The site on this ISAs1 family transposase from Enterobacterales poses a problem of mixed chemistry. Its helices present aliphatic and aromatic side chains alongside glutamates and serines, so a binder must cover nonpolar surface without stranding polar groups away from water. All structures here are computed, and every effect on binding is a prediction drawn from them, not a measurement.

The target sequence, which may be one domain of the protein, is: MELKKLMEHISIIPDYRQAWKVEHKLSDILLLTICAVISGAESWEDIEDFGETHLDFLKQYGDFENGIPVPDTIARVVSCISPAQFHECFINW

The starting design, a minibinder of 78 residues, is: SLEVAKFMGYKGGVLDVIFILFDGGEPVFVFFMRIENPSKEQVERVRETLRIARENPEKAREAQKELMRIRREAEAAQ

Predicted starting complex, target first:
Amino acid sequence: MELKKLMEHISIIPDYRQAWKVEHKLSDILLLTICAVISGAESWEDIEDFGETHLDFLKQYGDFENGIPVPDTIARVVSCISPAQFHECFINW
Amino acid sequence: SLEVAKFMGYKGGVLDVIFILFDGGEPVFVFFMRIENPSKEQVERVRETLRIARENPEKAREAQKELMRIRREAEAAQ
């Protein structure tokens, strides 16, 4: 994919998109987390990378108009859930 | 056939564990565990348990039981 390589060269210039979003729903963050873990994510940073790479897919099932939350937000939200809330999101998927 | 998805996140003194067992492409078991301020031994037990289950899916039920034991022991220590 030559277009992808071209974009990689343009991306050498830092693109600091900081979308501070406090408005990601718990279910959307859990959807992201479950999908990423199933796909092999092993760290909070891997989950964020998965979200950015698969944003169009995730938008089919959740509200990601504000992009993907930063890893610290993902970790904080997941650490506050109950197992029942986690399971509910997985089943609804 | 059996497949395992595993996740182990250790950040800010909190250990989060996700473990999903698939049979024939269908999720048949989902496990979530959180341990605050885990000992080094608890972290290594979890890591080894998840590694074994990922490498040997037929041992996934044993891994489930071990993770549940680790959770119970951590809760009892509080």
């Amino acid at each position: 994919m030559e277009l992808k390589k071209l974009m990689e060269h343009i991306s050498i210039i830092p693109d600091y998109r900081q979308a501070w979003k406090v408005e990601h729903k718990l279910s959307d963050i859990l959807l992201l987390t479950i999908c990423a873990v199933i796909s092999g994510a092993e760290s909070w940073e891997d989950i964020e990378d998965f979200g950015e790479t698969h944003l169009d897919f995730l938008k089919q099932y959740g509200d990601f108009e504000n992009g993907i939350p930063v890893p610290d937000t993902i970790a904080r939200v997941v650490s506050c859930i109950s197992p029942a809330q986690f399971h509910e999101c997985f089943i609804n998927w | 056939s059996l497949e395992v998805a595993k996740f182990m996140g250790y950040k800010g003194g909190v250990l989060d564990v996700i473990f999903i067992l698939f049979d024939g492409g269908e999720p048949v078991f989902v496990f979530f565990m959180r341990i605050e301020n885990p000992s080094k031994e608890q972290v290594e037990r979890v890591r080894e348990t998840l590694r074994i289950a990922r490498e040997n899916p037929e041992k996934a039920r044993e891994a489930q039981k071990e993770l549940m034991r680790i959770r119970r022991e951590a809760e009892a220590a509080q």

Each trial modifies the parent sequence, meaning the best design so far, and is compared with it. Replacements are always in the binder.

Trial 1 changes phenylalanine 7 to arginine in the first strand and arginine 54 to tyrosine in the first helix. The starting design cannot be placed reliably on the target, so the original contacts are unknown. The variant is a poorer predicted binder. Its placement is also uncertain, leaving no structural explanation.

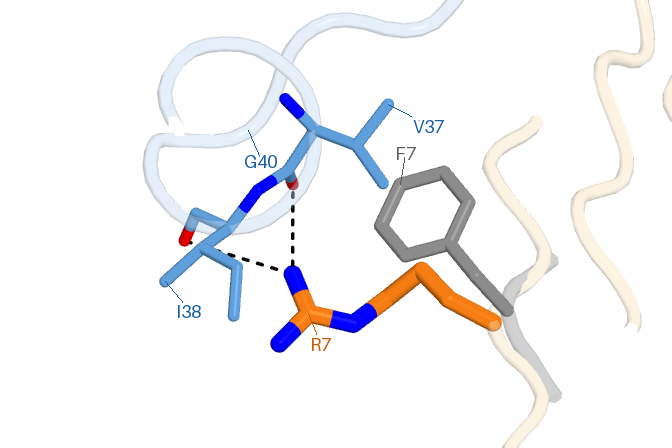
Phenylalanine 7 (gray) to arginine (orange), with the old binder overlaid on the new pose and target Val37, Ile38 and Gly40 in blue. These views use one predicted model apiece and draw its polar contacts as dashes; the description keeps to bonds found in a majority of the models.

Trial 2 changes phenylalanine 7 to isoleucine, again with no dependable starting contacts. The predicted effect is negative. This smaller, branched hydrophobe yields no well-defined complex either, so the cause is unresolved.

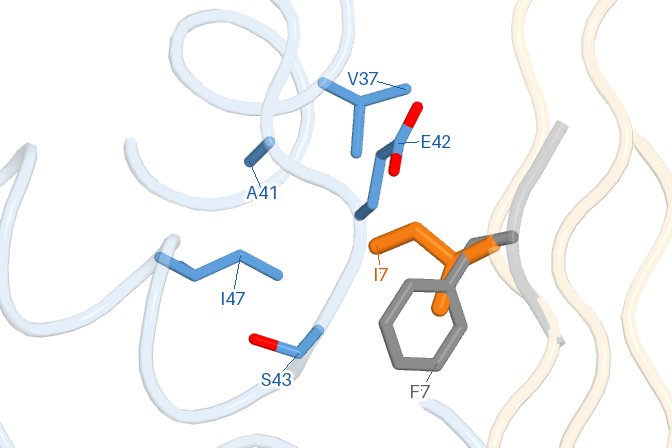
Phenylalanine 7 to isoleucine, old binder overlaid on the new pose, near target Val37, Glu42 and Ile47.

Trial 3 changes phenylalanine 22 to leucine in the second strand, where the ring's partners are likewise unknown. The variant is a far better predicted binder and becomes the parent sequence. The complex is now well defined, with Leu22 against target Ile38. A rigid ring may have been too bulky to let the strand settle there.

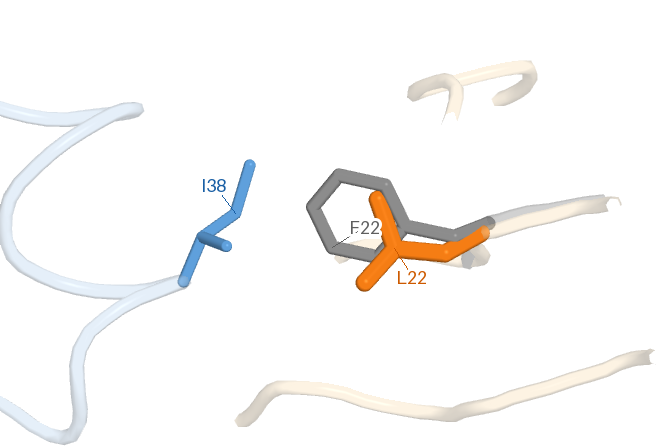
Phenylalanine 22 to leucine, old binder overlaid on the new pose, with target Ile38.

Trial 4 combines phenylalanine 7 to methionine with lysine 65 to glutamate. Phe7 lies against target Val37, Glu42, Ser43, Trp44 and Ile47, while Lys65, in the second helix, has no lasting target contact. The predicted effect is positive, and both replacements are kept. Met7 has the same partners, Glu65 stays off the interface, and binder Ala5 now meets target Ile38. Flexible methionine may fit this patch better, although the two replacements are not tested separately.

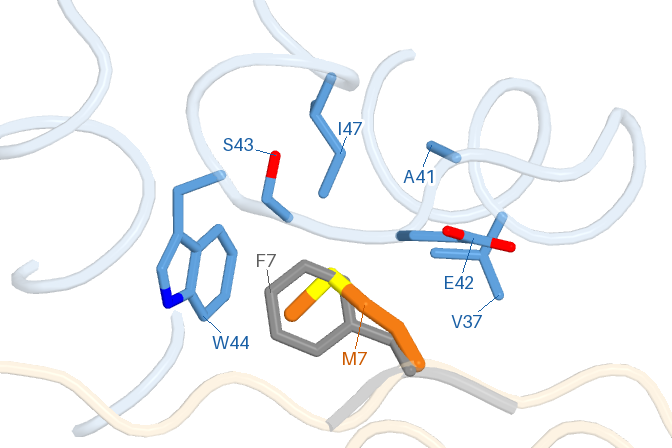
Phenylalanine 7 to methionine among target Val37, Glu42, Ser43, Trp44 and Ile47.

Trial 5 changes glycine 9 to glutamine in the first strand and phenylalanine 32 to tyrosine in the third. Gly9 has no persistent partner, and Phe32 rests on target Val78 and Phe86. The result is a better predicted binder, and both replacements carry forward. Gln9 contacts target Ser43 and hydrogen-bonds to the backbone of target Trp44, while Tyr32 adds target Trp44 and Ser79 to the ring's neighbors. Binder Phe31 and Arg34 lose contact with target Pro83 and Ser79, respectively. Either replacement, or both, could account for the gain by engaging the region around target Trp44.

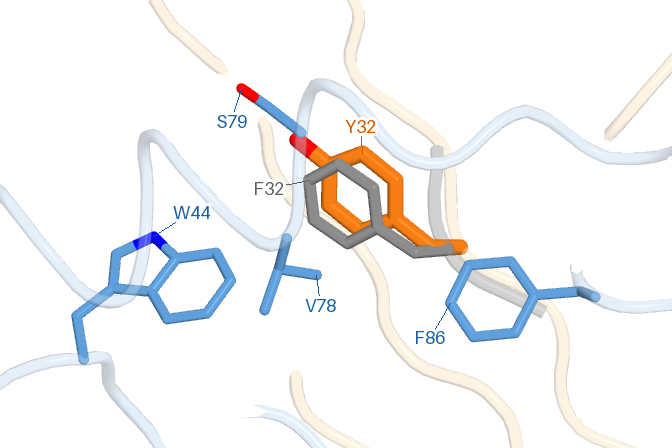
Phenylalanine 32 to tyrosine with target Trp44, Val78, Ser79 and Phe86.

Trial 6 changes valine 30 to alanine, where the third strand meets target Phe86 and Phe90. Predicted binding is about the same, and the parent sequence stands. Ala30 still reaches both rings, suggesting that a small nonpolar group suffices.

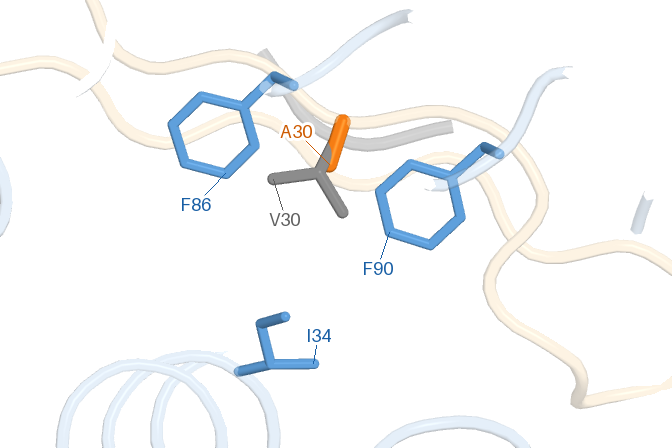
Valine 30 to alanine with target Ile34, Phe86 and Phe90.

Trial 7 changes lysine 11 to tyrosine in the first strand, where the lysine forms a salt bridge with target Glu45. The predicted effect is roughly neutral, so lysine stays. Tyr11 holds no stable contact. The lost ion pair may be worth little, as is common when water competes for the charges.

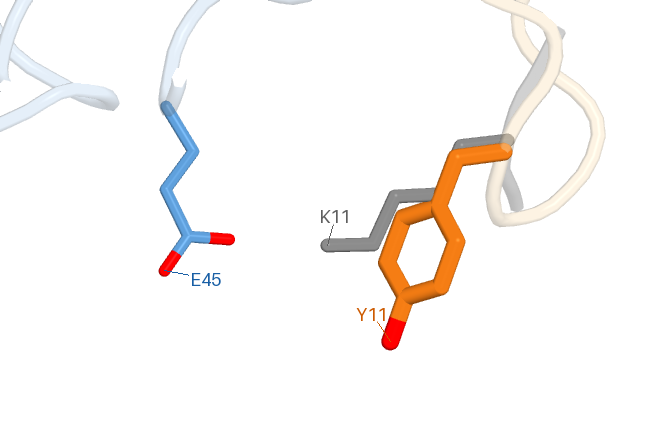
Lysine 11 to tyrosine with target Glu45.

Trial 8 changes lysine 11 to valine, replacing the same partner of target Glu45. Predicted binding is essentially unchanged, and the replacement is not adopted. Val11 does not engage the target, which again suggests that the salt bridge is dispensable.

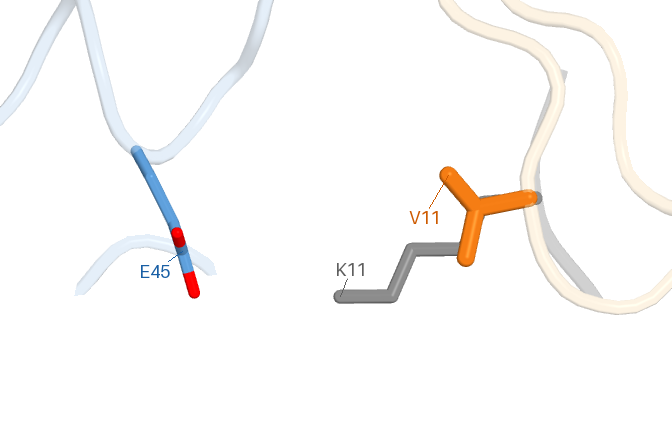
Lysine 11 to valine with target Glu45.

Trial 9 pairs lysine 11 to serine with isoleucine 18 to threonine. Lys11 pairs with target Glu45, and Ile18, in the second strand, sits against target Val37 and Trp44. The variant is a far poorer predicted binder. Ser11 has no regular partner, and Thr18 retains only Val37. Binder Glu26 also leaves target Trp93, while binder Arg34 gains target Ser79. Since position 11 tolerates other replacements, the likelier cause is the shorter, polar threonine on a hydrophobic surface.

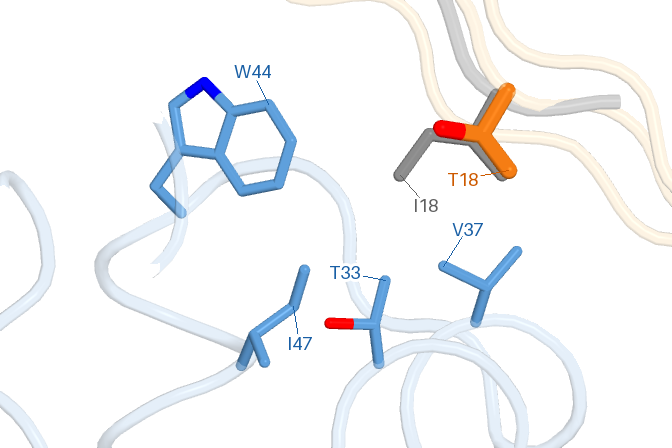
Isoleucine 18 to threonine with target Thr33, Val37, Trp44 and Ile47.

Trial 10 changes tyrosine 32 to phenylalanine and arginine 34 to proline, both in the third strand. Tyr32 contacts target Trp44, Val78, Ser79 and Phe86, whereas Arg34 only grazes target Trp44, Ala75 and Ser79. The predicted effect is negative. Phe32 keeps the same neighbors, and Pro34 brushes Ser79 alone. Binder Glu26 loses target Trp93, although binder Gln9, Lys11 and Val30 gain interactions with target Glu45, Asp72 and Ile34, respectively. These contacts do not readily explain the decline. Proline, lacking a backbone NH, may disturb the strand, or the missing hydroxyl may matter.

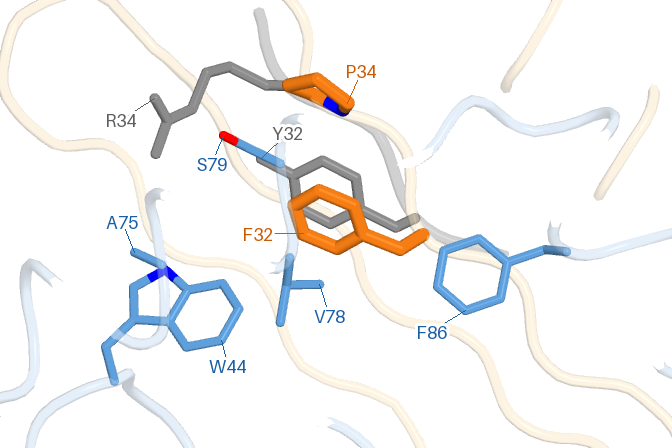
Tyrosine 32 to phenylalanine and arginine 34 to proline with target Trp44, Ala75, Val78, Ser79 and Phe86.

Trial 11 changes leucine 22 to methionine at the contact with target Ile38. There is little predicted difference, and leucine is retained. Met22 preserves the contact, so either nonaromatic hydrophobe appears to fit.

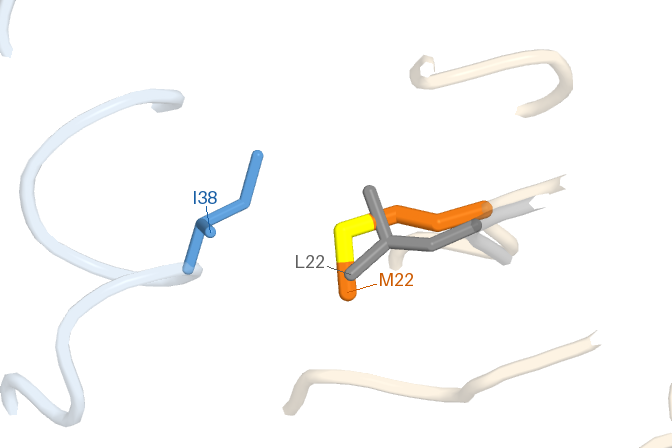
Leucine 22 to methionine with target Ile38.

Trial 12 changes alanine 5 to leucine and leucine 22 to tyrosine. Ala5, in the first strand, touches target Val37 and Ile38, and Leu22 shares the latter. The predicted effect is strongly negative. Both new side chains contact only Ile38. Binder Ile20 loses that residue and binder Met7 loses target Ile47, though binder Arg34 gains target Ser79. Crowding around target Ile38 is plausible and agrees with the poor showing of Phe22, but Leu5 may contribute too.

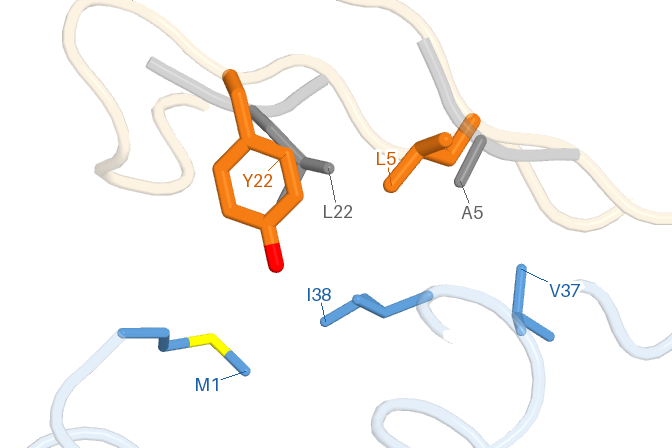
Alanine 5 to leucine and leucine 22 to tyrosine with target Met1, Val37 and Ile38.

Trial 13 changes isoleucine 20 to lysine and valine 30 to glutamate. Ile20, in the second strand, covers target Ile34, Val37 and Ile38, and Val30 meets target Phe86 and Phe90. This is a far poorer predicted binder, and it no longer has a reliable position on the target. The cost of burying charge against nonpolar side chains is the probable reason, though the share of each replacement is unknown.

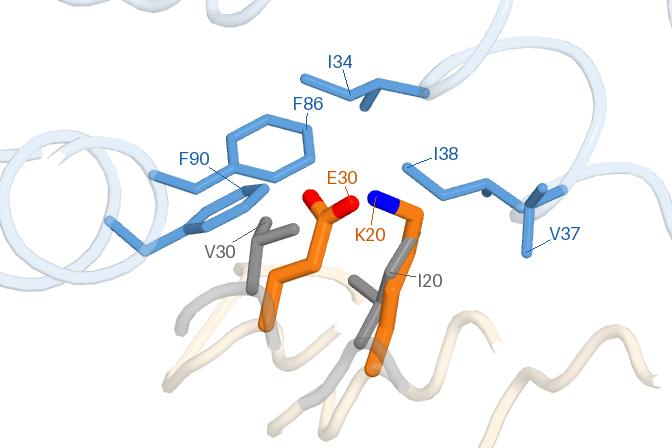
Isoleucine 20 to lysine and valine 30 to glutamate with target Ile34, Val37, Ile38, Phe86 and Phe90.

Trial 14 combines alanine 5 to lysine with valine 14 to glutamate. Ala5 adjoins target Val37 and Ile38, while Val14, in the second strand, has no consistent target contact. The predicted effect is about neutral, and neither replacement is kept. Lys5 maintains the packing, Glu14 remains unengaged, and binder Gln9 gains hydrogen bonds to target Trp44 and Glu45. Lysine may lay its methylene groups on the target while keeping its charge in water.

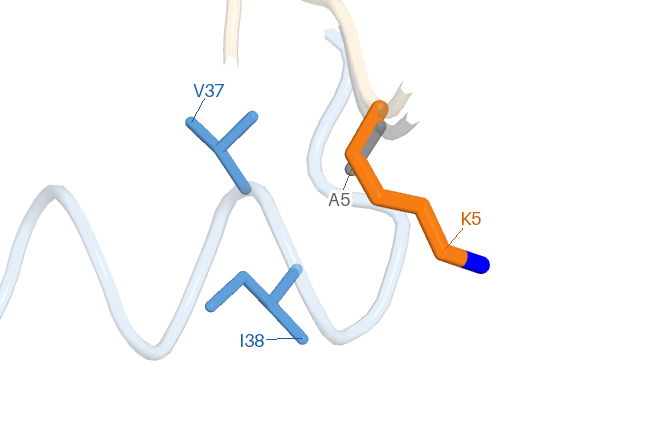
Alanine 5 to lysine with target Val37 and Ile38.

Trial 15 changes isoleucine 20 to phenylalanine, at the contact with target Ile34, Val37 and Ile38. A poorer predicted binder results. Phe20 misses Ile38, binder Ile18 loses target Val37, and binder Tyr32 loses target Phe86. The ring probably displaces nearby packing, suggesting that shape matters here as well as hydrophobicity.

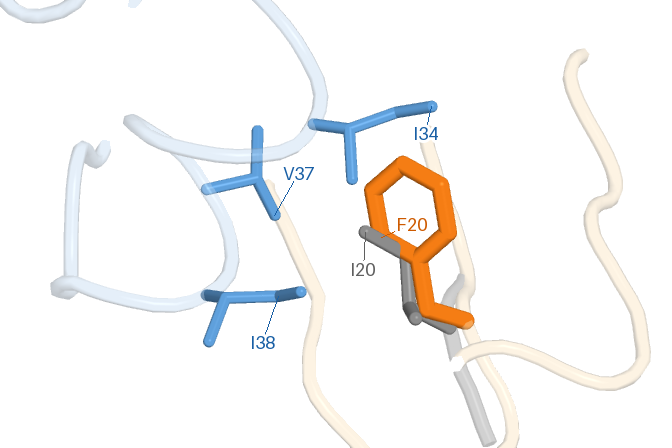
Isoleucine 20 to phenylalanine with target Ile34, Val37 and Ile38.

Trial 16 changes methionine 7 to glutamine and phenylalanine 29 to isoleucine. Met7 spans target Val37, Glu42, Ser43, Trp44 and Ile47, while Phe29, in the third strand, skims target Phe90. The predicted effect is negative. Gln7 hydrogen-bonds to the Ser43 backbone but gives up Trp44 and Ile47, and Ile29 makes no sustained contact. The new bond may not repay the lost nonpolar packing, although an effect of Ile29 cannot be excluded.

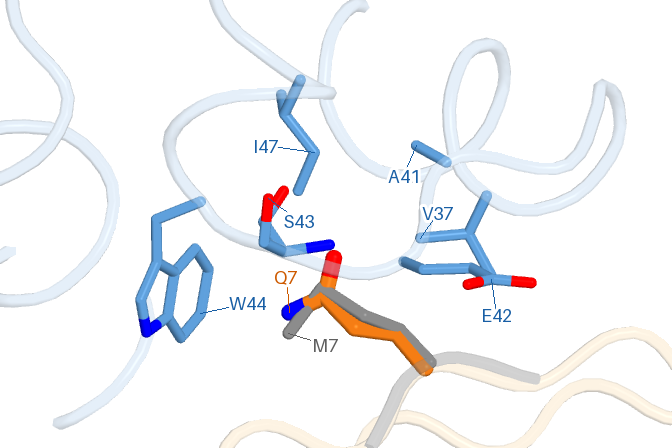
Methionine 7 to glutamine among target Val37, Glu42, Ser43, Trp44 and Ile47.

Trial 17 changes lysine 6 to alanine and lysine 11 to leucine in the first strand. Lys6 lightly contacts target Val37 and Ala41, and Lys11 pairs with target Glu45. Predicted binding hardly moves, and the parent sequence stays. Ala6 keeps the glancing contacts and Leu11 has no steady partner, so neither charge seems necessary.

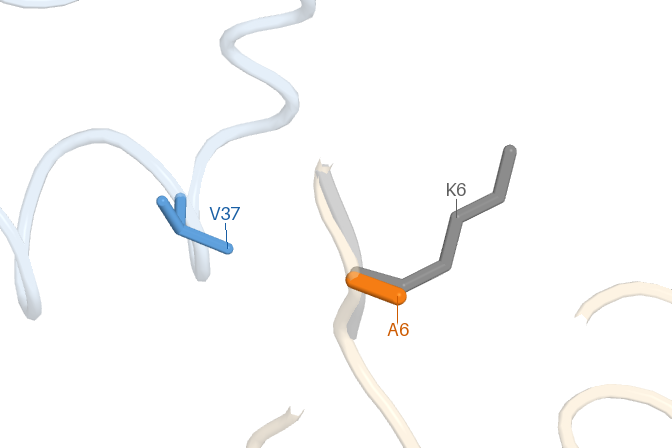
Lysine 6 to alanine with target Val37.

Trial 18 changes methionine 7 to valine in the patch formed by target Val37, Glu42, Ser43, Trp44 and Ile47. The variant is a poorer predicted binder. Val7 reaches only Val37 and Glu42, and binder Ala5 loses target Ile38, while binder Arg34 and Arg71 gain target Ser79 and Pro83, respectively. Valine is probably too short, and the earlier isoleucine result also suggests that branching near the backbone fits poorly.

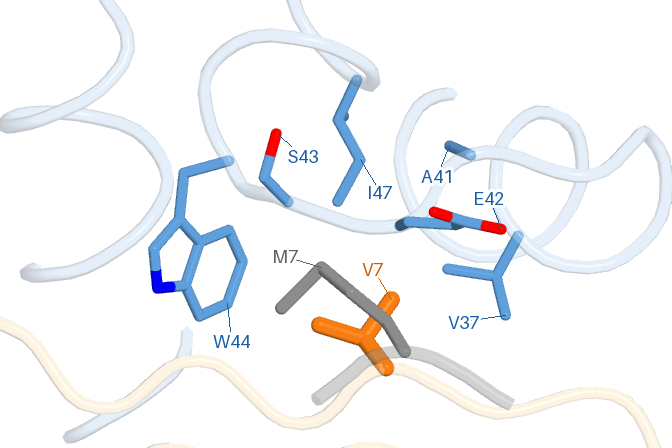
Methionine 7 to valine among target Val37, Glu42, Ser43, Trp44 and Ile47.

The best design overall is that of trial 5, carrying Met7, Gln9, Leu22, Tyr32 and Glu65. It is a far better predicted binder than the start and has a confidently modeled interface. Its sequence is: SLEVAKMMQYKGGVLDVIFILLDGGEPVFVFYMRIENPSKEQVERVRETLRIARENPEKAREAQEELMRIRREAEAAQ

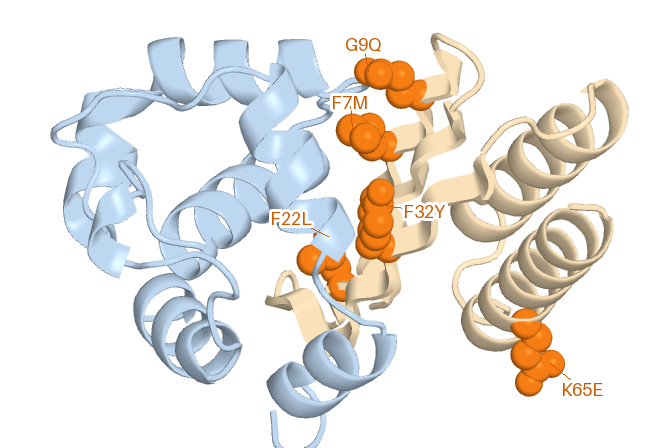
The final complex, with the target pale blue, the binder pale orange and side chains that differ from the start as orange spheres.

The predictions favor a largely nonpolar face of strands, closely sized to target Ile34, Val37, Ile38 and Trp44. On the binder, this means a long, flexible hydrophobe such as methionine at position 7, isoleucine at 18 and 20, and leucine or methionine at 22, with alanine sufficient at 5. Valine or alanine at 30 serves target Phe86 and Phe90. Binder Gln9 and Tyr32 are favored as a pair, offering a hydrogen bond to the backbone of target Trp44 and a ring beside that residue. Binder Asp16 also hydrogen-bonds to target Trp44, and binder Glu26 and Val28 lie against target Trp93, but these positions are untested. The salt bridge from binder Lys11 appears optional.

The predictions disfavor aromatic rings at binder positions 20 and 22 and valine or isoleucine at 7. On the less direct evidence of paired replacements, they also argue against polar side chains at 7 and 18, charges at 20 and 30, and proline at 34.